Client: Which surface of the target, a MerR family transcriptional regulator from Exiguobacterium, does this minibinder cover?

Consultant: A hydrophobic patch with charged edges, formed mainly by helices and neighboring strands and loops. The structures and binding effects here are computed, so treat them as plausible estimates rather than measurements.

Client: The target sequence is: MYTISEISRLTQTTAHTIRYYEKEGLLFPSRTANGVRRYDETQLTWLRFVLRLRATHMPIEQIRQYVDLFLSSSDEHDTTNDRLRLLEAHQQTVRAQLQELQQTEQMITDKIAAYRRLHPSVSTDPVRFP

The starting binder is: SVEEIRELYEEFKKMLEELEKRLEEFKEKYGPSKELNILLSFAGGIMSGVEDDYSSEEELEHFRRNYPYQFRLYQRIAERLERLEKKAEAQ

Folding the sequences together gives this model.
């Protein structure tokens, strides 16, 4: 079991942000008998996943839909396919983001090569920044 | 109004406390399970999200905006507990 300070350190995320996700209904800590927040390995794994979804711009409402589907799932009404569709849709946006980054990296590479070709004396020295 | 939001907040906290009590009573009667521990975690998490210092109008407005979602999660937990109770009574 982890405290909020420990989970904050492990995820490199402030306690303020972790509490924000709790208030948004995206993170669900365990409680001790005295009401003290505790996080287990399952909740740490879930938080890491939420952080990656948010860093790739998944809307909070879509993460909420995922949680709602998970909690509403039963033998009579299995929401596995609905949850899969949400994740697949976001996977496509992550793939698009990856393509944009690859294009940007290539453009920068080409610009650097062009600059070094025009200025050979600069390219023989290390680039120094202040 | 701010007073109406505060009354809703206090009512919702009471509902969550009652739900946590029902979940704990079920656990004492029928023993722990993976599903029950998940429901307890979600109920505690909703409570954690609403327990903080909601003394400011800004924080109460945040509660008001999130209440439909948090109430829906409460309903899902209550529904799953009801199914567990029916299964336990049938056995």

What do the binder swaps Met47Tyr, Leu73Ser and Arg80Trp do?

Consultant: Predicted affinity is about unchanged, so the start remains the current lead. Ser73 gives up leucine's packing against target Phe28, Val67 and Asp68, and only grazes Leu71. Trp80 still touches Leu71 but loses a hydrogen bond to the target's Phe70 backbone. Position 47 makes no lasting contact either way. The contacts don't explain why these losses are tolerated.

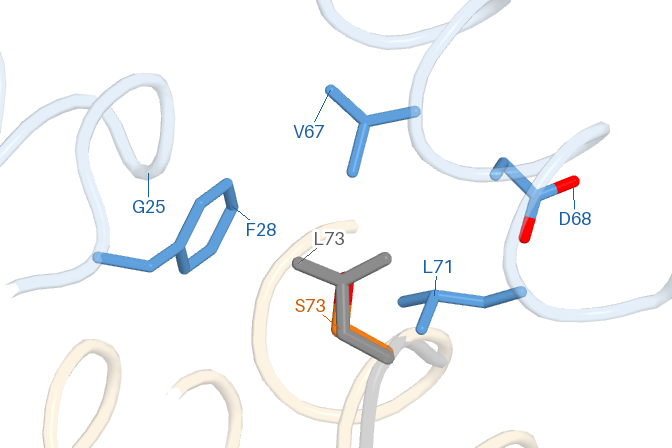
Leu73Ser near target Phe28, Val67, Asp68 and Leu71, with the old side chain gray, the new orange and target residues blue. Only one of the repeated predictions is pictured each time, with dashes for its possible hydrogen bonds; the text follows the consensus of the predictions, so the two can differ.

Client: What about Ile38Val, Leu39Lys, Gly45Glu and Arg72Asn?

Consultant: That design is predicted to bind far worse, with no dependable placement, so any explanation is inference. In the current lead, Gly45 on helix 2 lies close to target Phe28 and Pro29, where glutamate may not fit. Asn72 also cannot keep arginine's salt bridge to target Asp68.

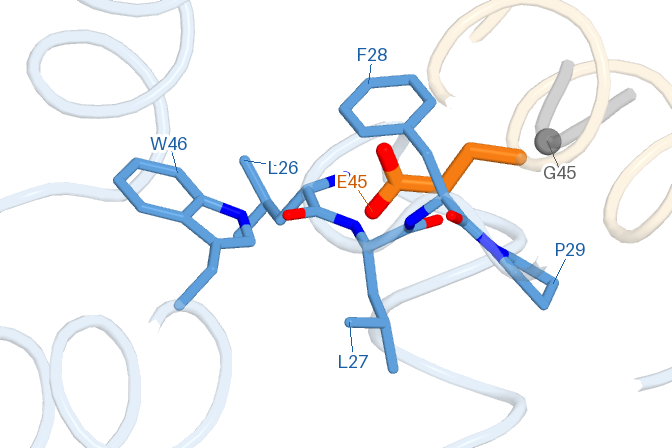
Gly45Glu, overlaid on the earlier pose, near target Phe28 and Pro29.

Client: And Gly49Lys, Glu59Gln and Arg72Ala?

Consultant: The modelled interface deteriorates sharply, leaving the binder's position uncertain. Gly49 sits beside target Glu22 and Lys23, perhaps too closely for a long side chain, and Ala72 has no charge to pair with target Asp68.

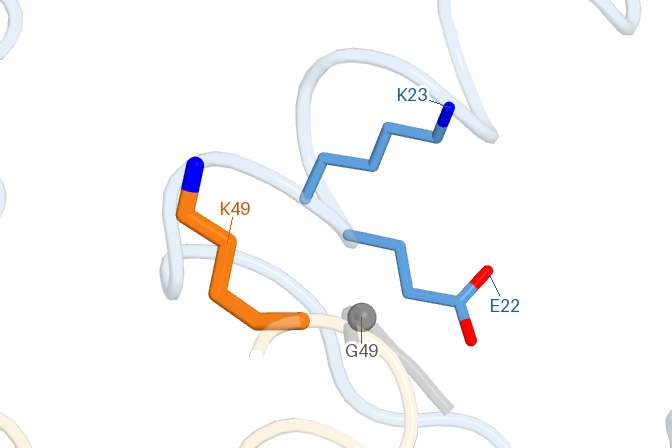
Gly49Lys beside target Glu22 and Lys23.

Client: How do Asp52Leu, Arg76Trp and Arg83Lys fare?

Consultant: They are predicted to diminish binding greatly, and no reliable arrangement emerges. Asp52 forms salt bridges with target Arg19 and Arg37, and Arg76 with target Asp68. Neutral replacements forfeit all three, a plausible cause.

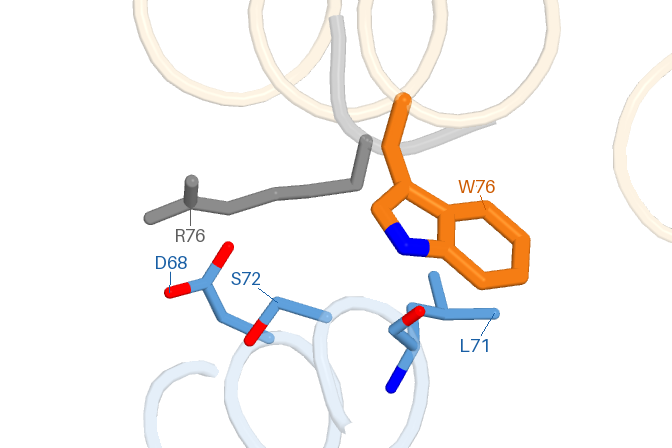
Arg76Trp near target Asp68, Leu71 and Ser72.

Client: Suppose we take Phe42Tyr, Gly45Met, Leu73Phe and Arg83Tyr?

Consultant: You get a much poorer predicted binder, with its docking unresolved. Phe42 and Leu73 both nestle against target Phe28, Val67 and Leu71. Enlarging them along with Gly45 may overfill the hydrophobic center.

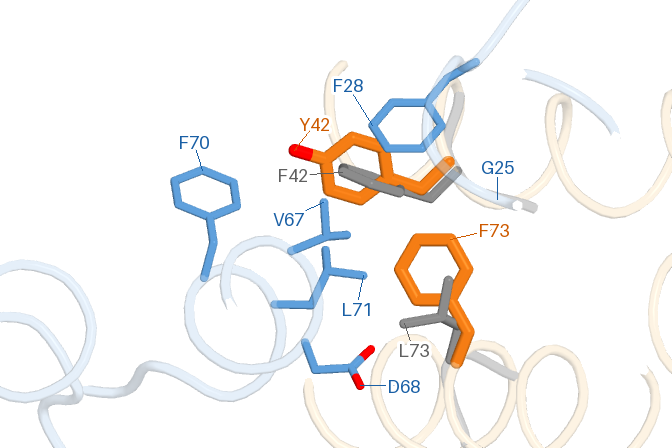
Leu73Phe and Phe42Tyr among target Phe28, Val67, Phe70 and Leu71.

Client: What happens with Glu51Ala, Arg76Phe and Arg80Lys?

Consultant: Predicted affinity decreases, and the binding geometry is doubtful. Glu51's salt bridge to target Arg31 and Arg76's to target Asp68 both go, and neither alanine nor phenylalanine offers a polar substitute.

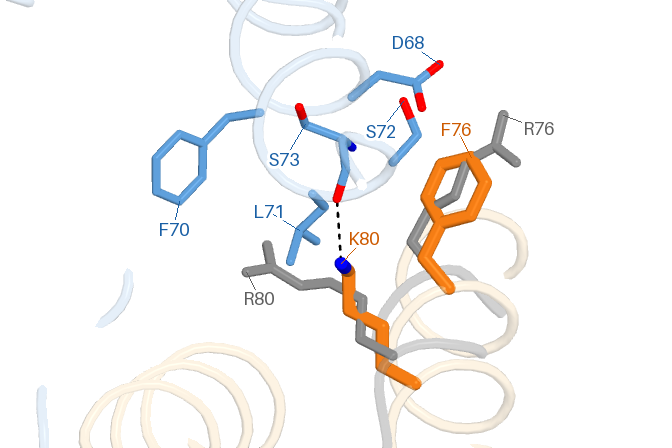
Arg76Phe and Arg80Lys near target Asp68, Phe70 and Leu71.

Client: How about Ile38Leu, Gly45Trp and Glu59Asp?

Consultant: The design is predicted to bind much worse and finds no convincing position. Two swaps are conservative, so suspicion falls on tryptophan's large ring, placed where glycine approaches target Glu22 and Phe28.

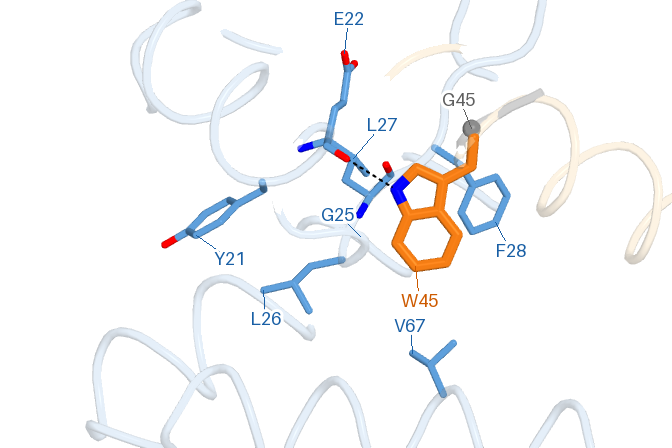
Gly45Trp near target Glu22, Leu27 and Phe28.

Client: And Ile38Glu, Ser41Gly, Ala43Leu and Arg80Lys?

Consultant: The modelled interface deteriorates. Glu38 abandons isoleucine's hydrophobic contact with target Phe70, and Gly41 loses serine's hydrogen bonds to target Gln43 and the Phe28 backbone. Lys80 bonds to the target's Ser73 backbone instead of Phe70's, while Leu43 stays uninvolved. The helix 2 losses may matter most.

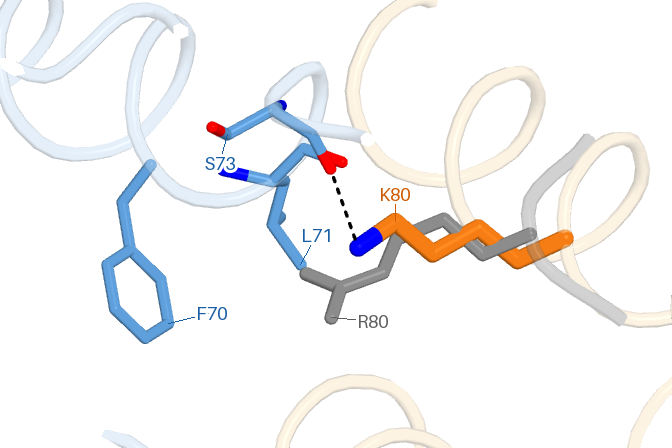
Arg80Lys near target Phe70, Leu71 and Ser73.

Client: What of His62Trp, Asn66Tyr, Tyr69His and Leu73Tyr?

Consultant: Predicted affinity decreases steeply, with no trustworthy complex. On helix 3, His62, Asn66 and Tyr69 hydrogen-bond to target Glu24, Arg64 and the Gly25 backbone, respectively. Reshaping all three probably disrupts that network, and Tyr73 may crowd the hydrophobic patch.

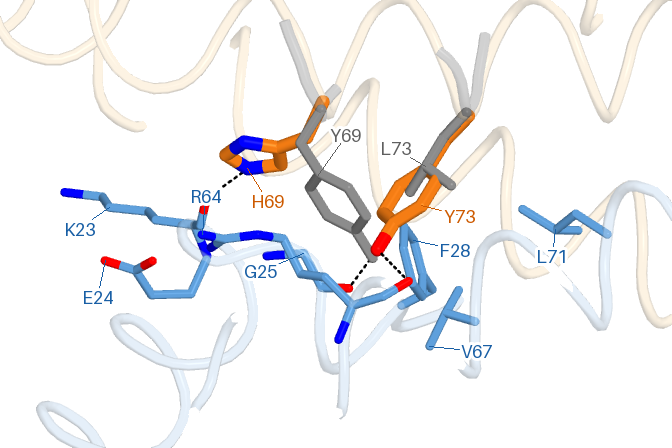
Leu73Tyr and Tyr69His near target Gly25, Phe28, Arg64 and Leu71.

Client: What do Phe42Lys and Tyr54Ile give?

Consultant: A far poorer predicted binder, which cannot be placed with confidence. Tyr54, in a loop, only brushes target Lys23. The likelier cause is trading Phe42's ring for a charge amid target Phe28, Val67, Phe70 and Leu71.

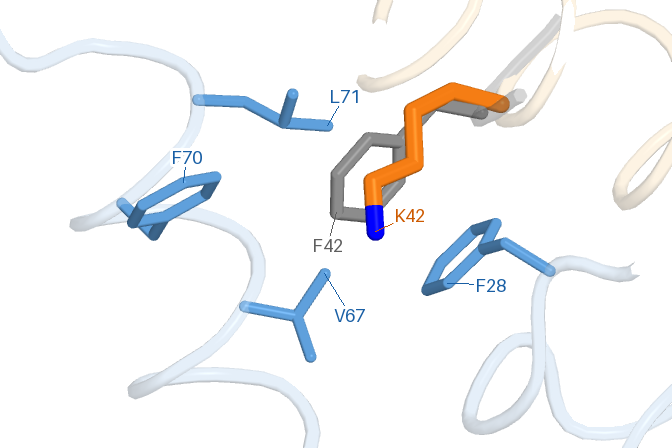
Phe42Lys facing target Phe28, Val67, Phe70 and Leu71.

Client: Take Gly45Val, Gly49Gln, Asn66Gln and Arg80Tyr.

Consultant: These are predicted to diminish binding severely, and the fit is unsettled. Both glycines face the target's stretch from Glu22 to Pro29, so added side chains could hold helix 2 away from it.

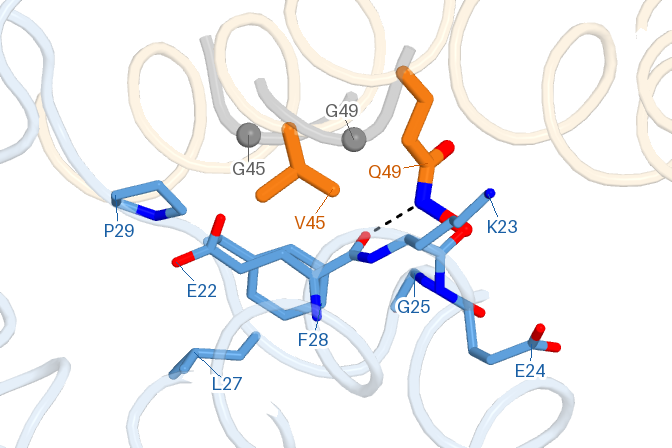
Gly45Val and Gly49Gln near target Glu22, Lys23, Phe28 and Pro29.

Client: And Glu51Gln, Asp52Gln, Asn66Ser and Arg80Glu?

Consultant: The modelled interface deteriorates badly, with no clear docking. Glutamine can hydrogen-bond but lacks the charge that pairs binder positions 51 and 52 with target Arg19, Arg31 and Arg37. Glu80 also cannot donate arginine's hydrogen bond to the target backbone.

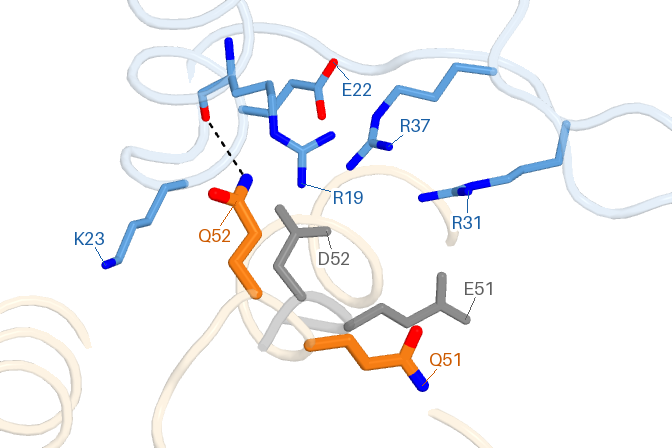
Asp52Gln and Glu51Gln near target Arg19, Arg31 and Arg37.

Client: How do Asp53Met and Arg76His fare?

Consultant: They are predicted to boost binding, and this design becomes the current lead. Met53 rests against target Lys23, where aspartate had no lasting contact. His76 replaces the salt bridge to target Asp68 with a hydrogen bond and still touches Leu71 and Ser72. Either swap could be responsible, and the gain comes despite binder Ser48 losing hydrogen bonds to target Glu22 and Arg37.

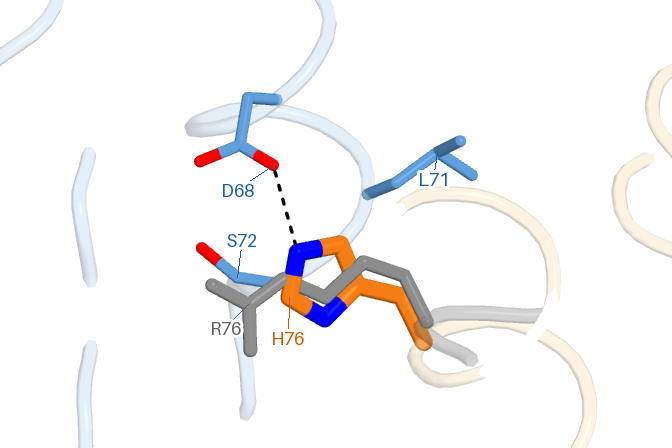
Arg76His near target Asp68, Leu71 and Ser72.

Client: What about Gly49Tyr, Met53Trp, Gln70Ser and Arg72His?

Consultant: This is predicted to bind far worse than the current lead, and its placement is unreliable. Two large rings may crowd target Glu22 and Lys23, while His72 probably cannot sustain the salt bridge to target Asp68.

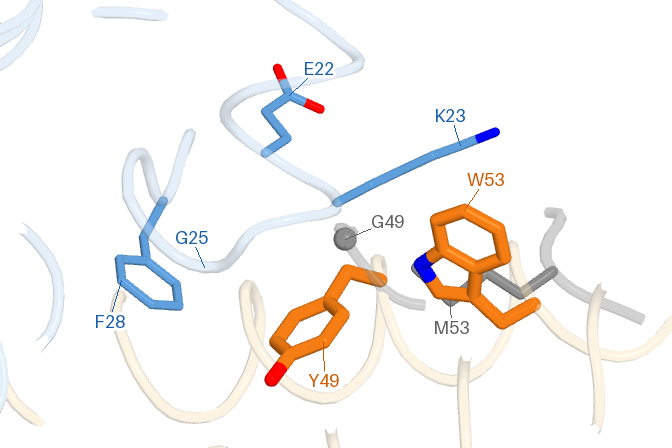
Gly49Tyr and Met53Trp near target Glu22 and Lys23.

Client: And Ser1Gly, Glu24Lys, Met47Leu and Gln70Leu?

Consultant: Predicted affinity increases, making this the current lead. The first three positions have no lasting target contact before or after. Leu70 loses glutamine's hydrogen bond to the target's Lys23 backbone and only skims that area. Elsewhere, binder Asp52 and Ile77 pick up packing against target Lys23 and Leu71, though Asp52 nears the like-charged Glu22 and binder Arg80 loses a backbone bond. These mixed changes don't clearly explain the gain.

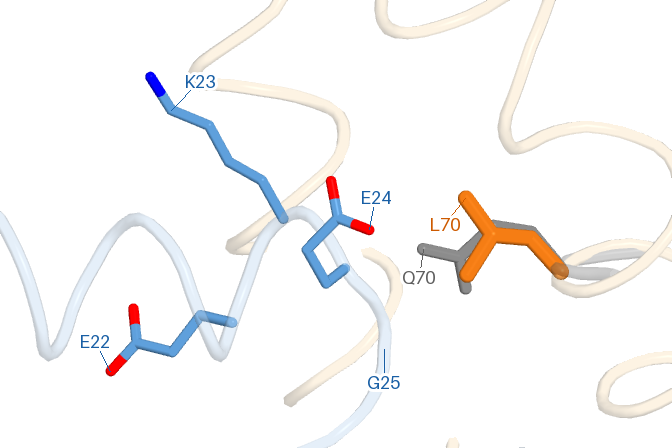
Gln70Leu near target Lys23 and Gly25.

Client: What do Met15Gln, Ile38Met and Tyr54Gly do?

Consultant: The modelled interface improves, and the current lead takes all three. Met38 keeps isoleucine's contact with target Phe70 using a more flexible hydrophobic chain, while positions 15 and 54 stay clear of the target. Binder Arg80 gains hydrogen bonds to the backbone of target Leu71 and Ser73, which may help, though no single swap can be credited.

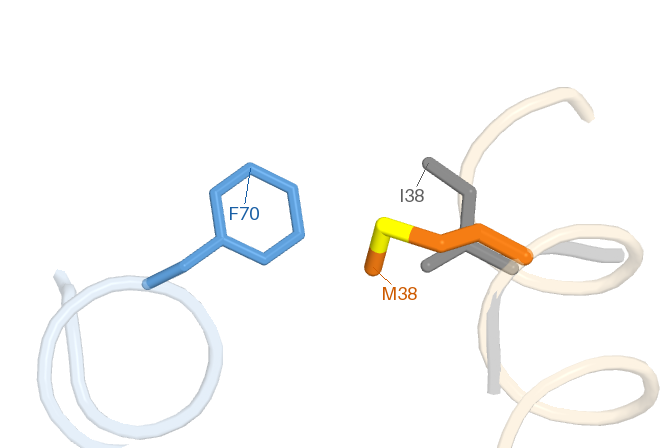
Ile38Met beside target Phe70.

Client: How about Gly45Leu, Leu47Glu, Asn66Asp and Arg72Lys?

Consultant: That is a much poorer predicted binder, without a credible docked position. Leu45 may collide with target Phe28 and Pro29. Asn66 hydrogen-bonds to target Glu24 and Arg64 in the current lead, and aspartate could repel that glutamate. Glu47 also removes the leucine that now leans on target Arg31.

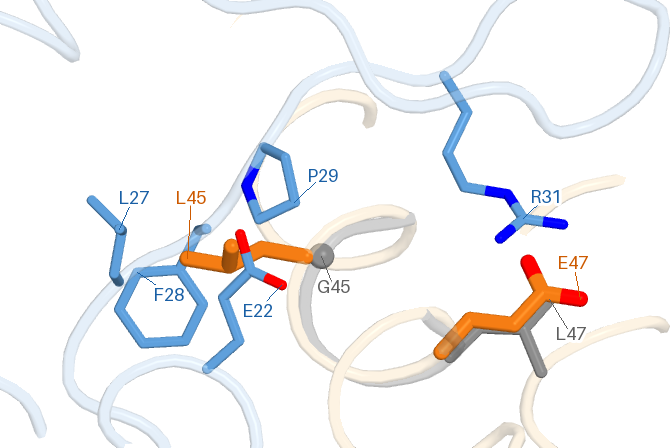
Gly45Leu and Leu47Glu, overlaid on the earlier pose, near target Phe28, Pro29 and Arg31.

Client: Which design is best overall?

Consultant: The one carrying Ser1Gly, Met15Gln, Glu24Lys, Ile38Met, Met47Leu, Asp53Met, Tyr54Gly, Gln70Leu and Arg76His. It is predicted to bind far better than the start, with a confidently modelled interface.

Its sequence is: GVEEIRELYEEFKKQLEELEKRLKEFKEKYGPSKELNMLLSFAGGILSGVEDMGSSEEELEHFRRNYPYLFRLYQHIAERLERLEKKAEAQ

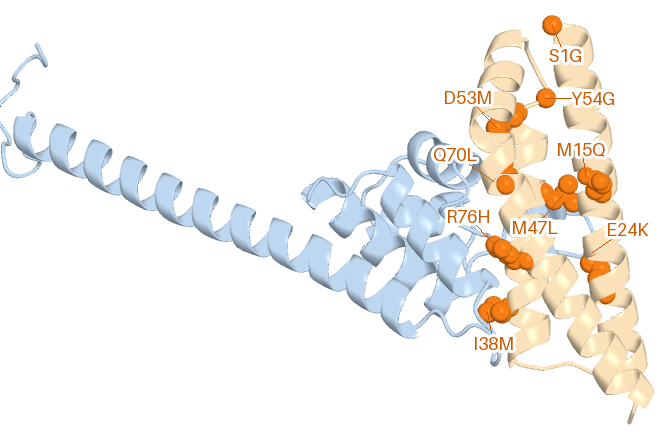
The final complex, with the target pale blue, the binder pale orange and side chains that differ from the start as orange spheres.

Client: So what does this target want from a binder?

Consultant: The predictions favor hydrophobic side chains at binder positions 38, 42, 73 and 77, covering target Phe28, Val67, Phe70 and Leu71, although one design tolerates serine at 73. Around them, they favor acidic Glu51 and Asp52 facing the target's arginines, Met53 against target Lys23, and Arg72 and His76 facing target Asp68. Binder Ser41, His62, Asn66, Tyr69 and Arg80 supply hydrogen bonds.

Because the swaps come in groups, individual rules remain inferences. Still, the predictions favor keeping glycine at 45 and 49, since every design replacing either fares far worse. They also argue against charge at 38 or 42, aromatic rings at 73, and neutralizing the acids at 51 and 52.